# Nanobody variants against a phage head closure protein

Target, phage head closure protein: MKAGQLRDRITILKREITQKPHGGEKYSWKDFITVRATVKFASGKYEETNMEYAHNQVNKVTIYYRSAIKREMRVRYNNEVYQINSINPDQANNMMTLTIELVNE

Starting nanobody, numbered sequentially along the chain: EVQLVESGGGVVQPGGSLRLSCAASGFTIDDYSMYWYRQAAGIERELIASILFGGTTKYVDSVKGRFTISRDNSENTMYLQMNSLRAEDTGLYYCAASDDDIFGPGSSHYIDYWGQGTLVTVSS

All structures and effects on binding were computed rather than measured, with each outcome judged from a predicted interface.

## Binder positions 106 and 107

The first step was S107->G in the binder's CDR3, and scoring against the target placed it below the starting design. The serine had hydrogen-bonded to the backbone of target F32 and rested against target F32 and I33. The variant could not be placed reliably, but glycine has no side chain and loosens a loop, and either effect may have hurt. The start remained the working design, the best so far and the basis for the next swap.

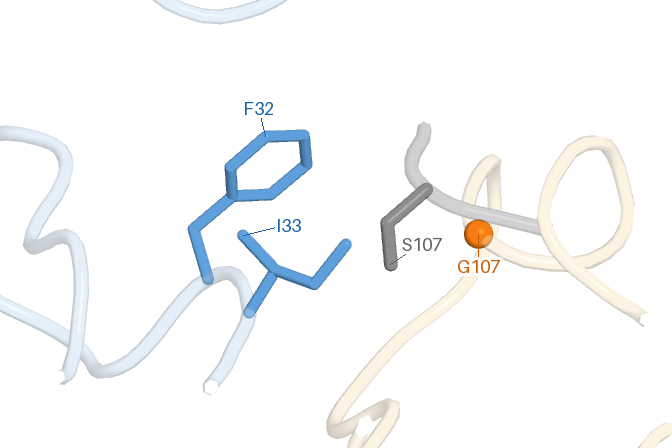
Binder S107->G beside target F32 and I33, with the old side chain in gray, the new in orange and target residues in blue. Here and below, any dashes link polar atoms that lie close in one sampled model; a bond that most other predictions lack is treated as absent in the text.

Predicted affinity following G106->L turned out far lower. The glycine had only grazed target F32, and the leucine variant had no dependable pose, so contacts did not explain the drop. The loop may have needed a small or flexible residue here.

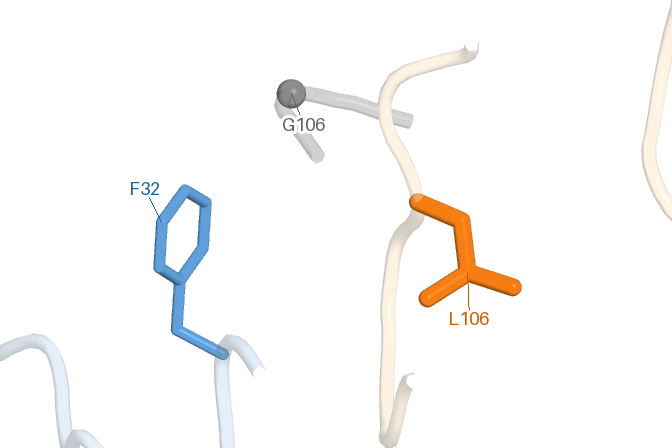
Binder G106->L, laid onto the earlier design's pose, near target F32.

The variant combining G106->S and S107->G was predicted to bind much less strongly. It gave up the serine that had touched target F32 and I33, and its position on the target was uncertain. A serine one place earlier was apparently no substitute.

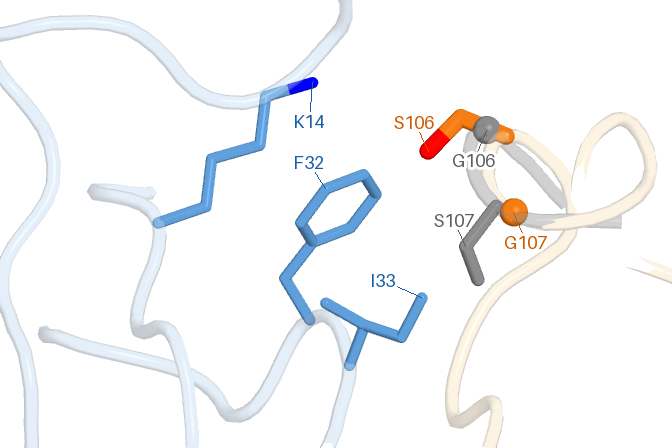
Binder G106->S and S107->G with target K14, F32 and I33.

## CDR3 and the target's arginines

Scoring of D100->L with Y110->G placed the pair far below the working design. Binder D100 had formed a salt bridge with target R66 and touched target I33 and V35. Binder Y110 had lain against target I33, R66 and A68 while hydrogen-bonding to the backbone of target S67 and A68. No reliable pose emerged, and the loss of the charge, the ring or both could have been responsible.

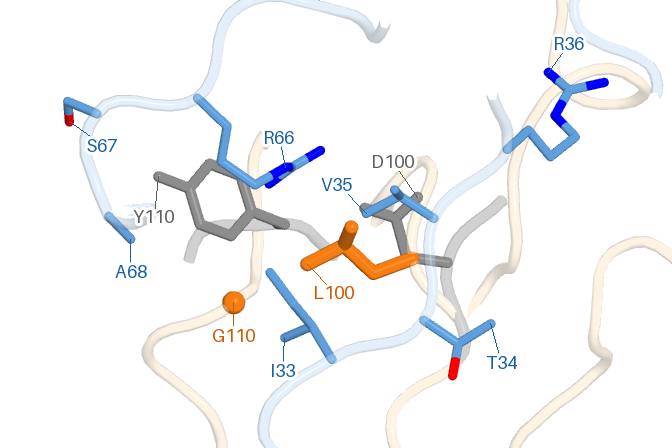
Binder D100->L and Y110->G with target I33, V35 and R66 to A68.

Computed affinity after Y110->L alone came out lower, again without a trustworthy pose. Leucine is hydrophobic but lacks tyrosine's flat ring and hydroxyl, which suggested that the target loop from R66 to A68 needed more than a greasy neighbor.

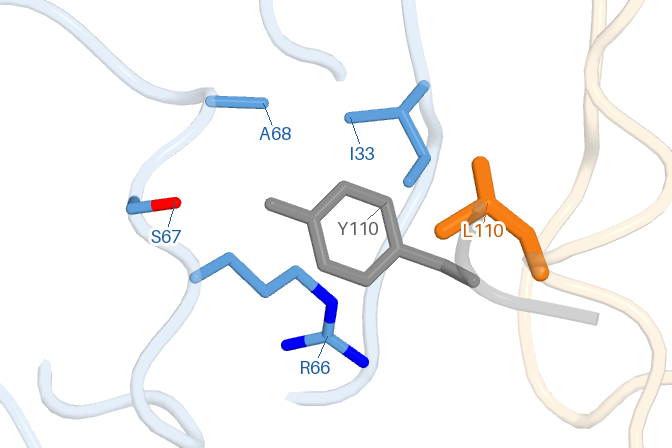
Binder Y110->L with target I33, R66, S67 and A68.

The variant carrying D99->E and D101->Y was expected to bind far more weakly. Binder D99 had made a backbone hydrogen bond to target R9 and a salt bridge with target R36. Binder D101 had formed a salt bridge with target R9 and paired backbone to backbone with target T34. Glutamate kept its position's charge while tyrosine removed one, making D101->Y the chemical suspect, though there was no settled pose to check.

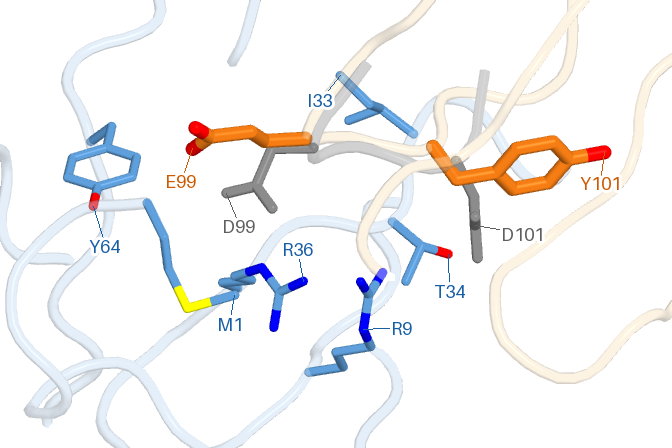
Binder D99->E and D101->Y, laid onto the earlier design's pose, with target R9, T34 and R36.

## CDR2, CDR3 and the target's strands

The next step joined F53->D in CDR2 with S107->L, and scoring put it far above the working design. Binder F53 had leaned on target R9, whereas the aspartate found no lasting partner. Binder L107 lost the serine's hydrogen bond but still lay against target F32 and I33, hydrophobic residues that plausibly suited leucine better. Neither swap was tested alone, and both entered the new working design.

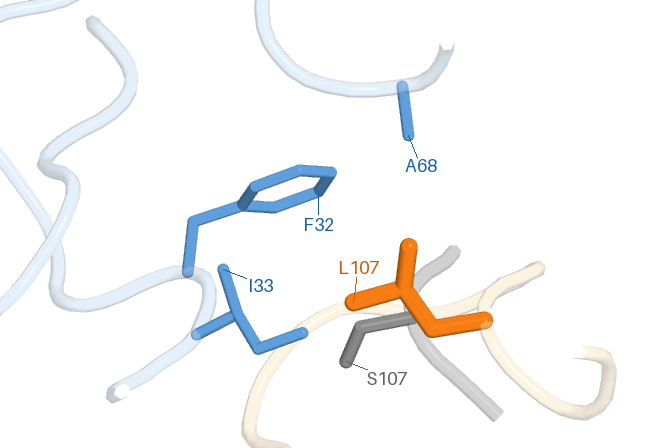
Binder S107->L with target F32, I33 and A68.

Modelled affinity following D99->R and F103->M turned out far lower. Binder R99 lost the salt bridge and only brushed target R9 and R36, whose positive charges may have repelled it. Binder M103 kept the phenylalanine's contacts with target D31, F32 and I33, including the backbone pairing with F32, though without an aromatic ring. A new salt bridge from binder D53 to target R9 did not compensate, and the pair was dropped.

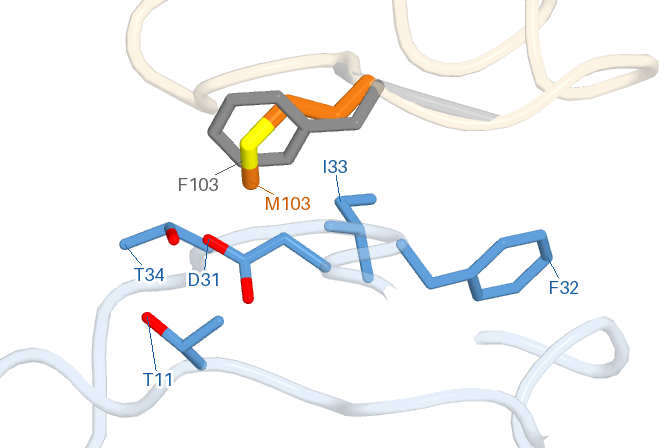
Binder F103->M with target D31, F32 and I33.

## Around binder positions 99 and 110

The variant with S98->A and Y110->G was predicted to bind much less strongly. Binder S98 had made no consistent contact with the target, while Y110 had engaged target I33 and R66 to A68. The variant had no reliable placement. Losing the tyrosine seemed the likelier cause, although an effect of alanine on loop shape could not be excluded.

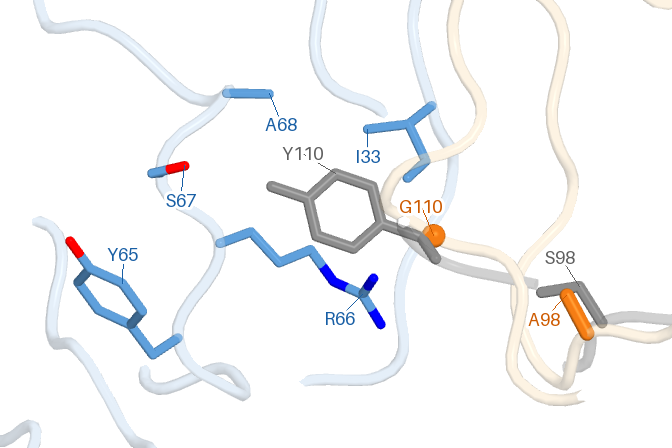
Binder S98->A and Y110->G with target I33 and Y65 to A68.

Scoring of D99->L with L107->D placed it far below the working design. The first swap removed the charge that had paired with target R36, and the second put a charge where leucine had covered target F32 and I33. Burying aspartate against hydrophobic groups is usually costly, but with two swaps and an uncertain pose the cause stayed open.

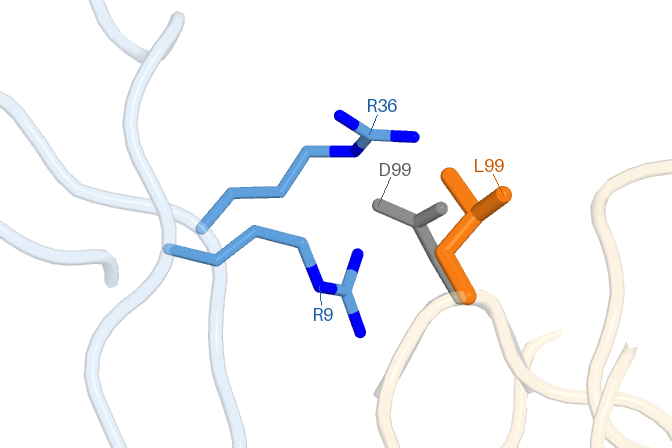
Binder D99->L, laid onto the earlier design's pose, with target R9 and R36.

Predicted affinity after D99->S and Y110->D was lower. Binder S99 lost the hold on target R36 and scarcely reached target R9. Binder D110 still touched target I33 and gained a salt bridge with target R66, but the hydrogen bonds to the backbone of target S67 and A68 disappeared. The new charge pair apparently could not cover the combined losses.

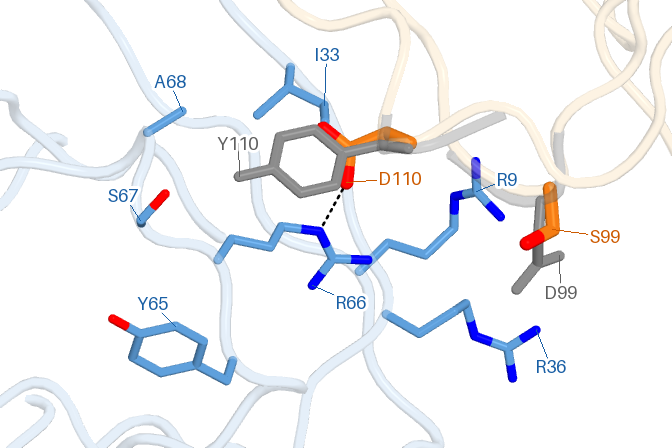
Binder D99->S and Y110->D with target R9, I33, R36 and R66 to A68.

The Y110->L variant, now built on the design carrying D53 and L107, was expected to bind far less strongly. Leucine retained only the contact with target R66, losing target I33 and A68 and the hydrogen bonds to the loop's backbone. This single swap supported the idea that tyrosine's breadth and polar tip fitted the site.

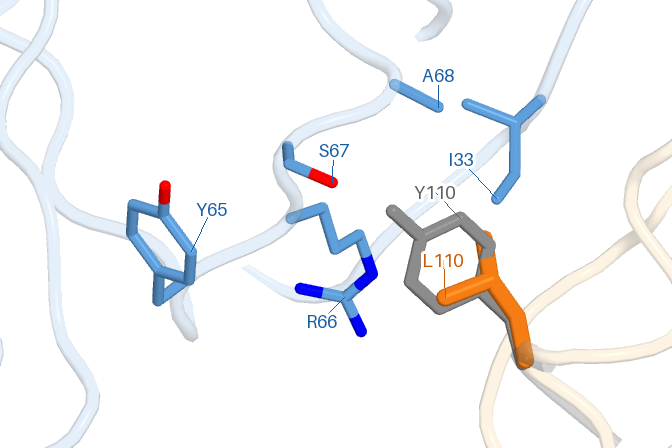
Binder Y110->L with target I33 and Y65 to A68.

Scoring of D99->E alone placed it about level with the working design, which stayed unchanged. Glutamate only skimmed target R9 and R36, without the aspartate's salt bridge or hydrogen bond, and binder I102 lost touch with target I33. Those interactions therefore seemed dispensable. The result also pointed to D101->Y as the damaging half of the earlier pair, although that pair had been made on the starting design.

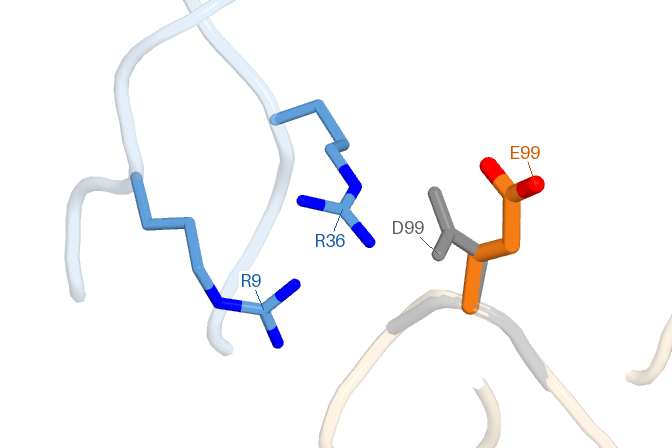
Binder D99->E with target R9 and R36.

## Across the three CDRs

Computed affinity following D53->F and D99->L turned out higher, and this variant became the working design. The restored binder F53 lay against target R9, while L99 touched target R36 without a salt bridge. Binder D31 in CDR1 regained a backbone hydrogen bond to target R36, and binder I102 lost its contact with target I33.

Arginine has a hydrocarbon stem and a flat head, so nonpolar partners can suit it, though the gain could not be assigned to either swap. The return of F53 also suggested that L107 had driven the earlier improvement, and the tolerance of L99 here cast suspicion on L107->D in the earlier loss.

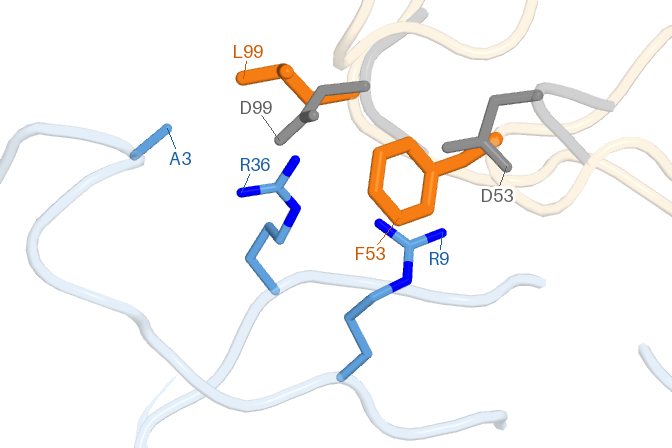
Binder D53->F and D99->L with target A3, R9 and R36.

The G104->D variant was predicted to bind more strongly, and the swap was carried forward. Binder G104 had paired backbone to backbone with target F32. Aspartate preserved that hydrogen bond and added packing against the same residue. The extra contact may have helped, as may the stiffer loop that usually comes from replacing glycine.

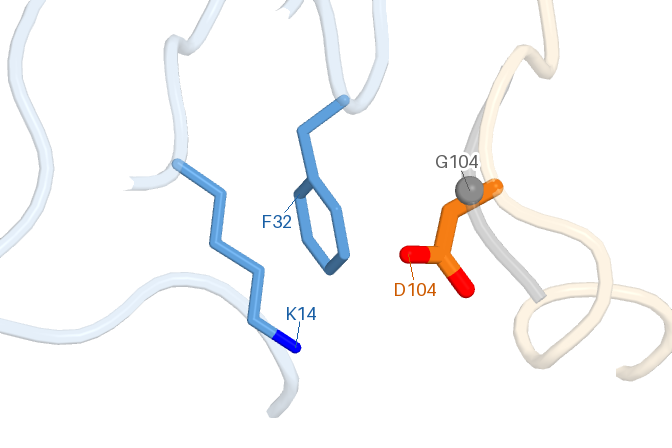
Binder G104->D with target K14 and F32.

Scoring of the binder swaps D31->Y and D100->V placed them far below the working design. Binder D31 had hydrogen-bonded through its backbone to target R36, and binder D100 had touched target I33 and formed a salt bridge with target R66. No credible pose was obtained. Both steps that removed D100 fared badly, hinting that its charge mattered, but each included another swap.

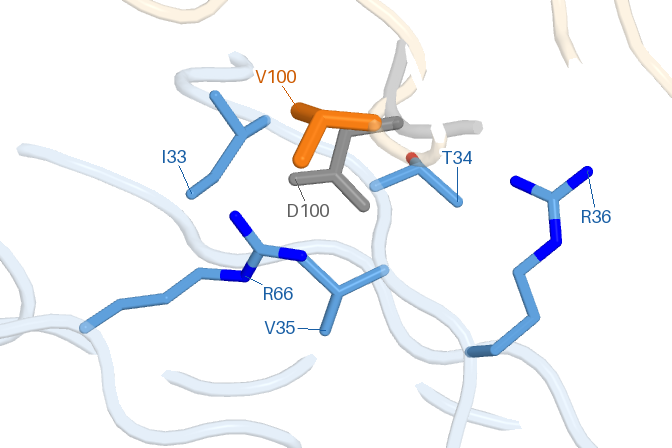
Binder D100->V with target I33, V35, R36 and R66.

## The whole interface

The best design overall carried D99->L, G104->D and S107->L. It ranked far above the start, and its interface was predicted with confidence.

Its sequence: EVQLVESGGGVVQPGGSLRLSCAASGFTIDDYSMYWYRQAAGIERELIASILFGGTTKYVDSVKGRFTISRDNSENTMYLQMNSLRAEDTGLYYCAASLDDIFDPGLSHYIDYWGQGTLVTVSS

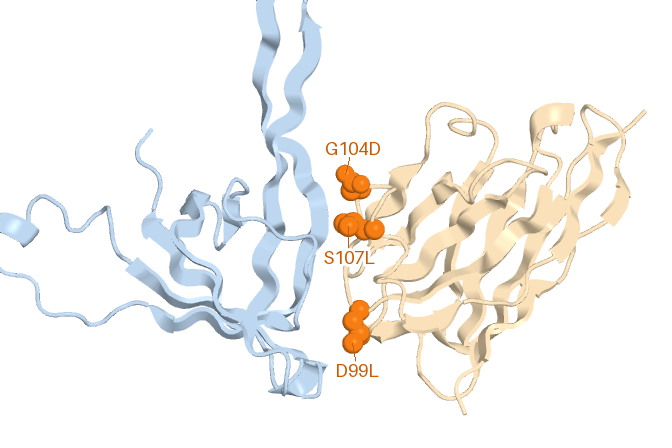
The final complex, with the target in pale blue, the binder in pale orange and the side chains that differ from the start as orange spheres.

The predictions favored a CDR3 lying along the target strand from D31 to T34, with binder D101, F103 and D104 pairing with its backbone. Target F32 and I33 were best covered by hydrophobic side chains, phenylalanine at binder position 103 and leucine at 107, while aspartate did better than glycine at 104. Binder position 110 favored tyrosine, which could both cover the target's R66 to A68 loop and hydrogen-bond to it.

The best designs kept acidic binder residues at 100 and 101, facing target R66 and R9, although neither was changed alone. Binder position 99 did not appear to need a salt bridge: it ended as leucine, touching target A3 in the final model. Binder F53 rested on target R9, and the backbone of binder D31 held target R36.

The predictions argued against replacing binder Y110, adding bulk at 106 or putting glycine at 107. On the weaker evidence of paired swaps, they also disfavored removing the acids at 100 and 101, placing a charge at 107, or setting an arginine at 99 against the target's own.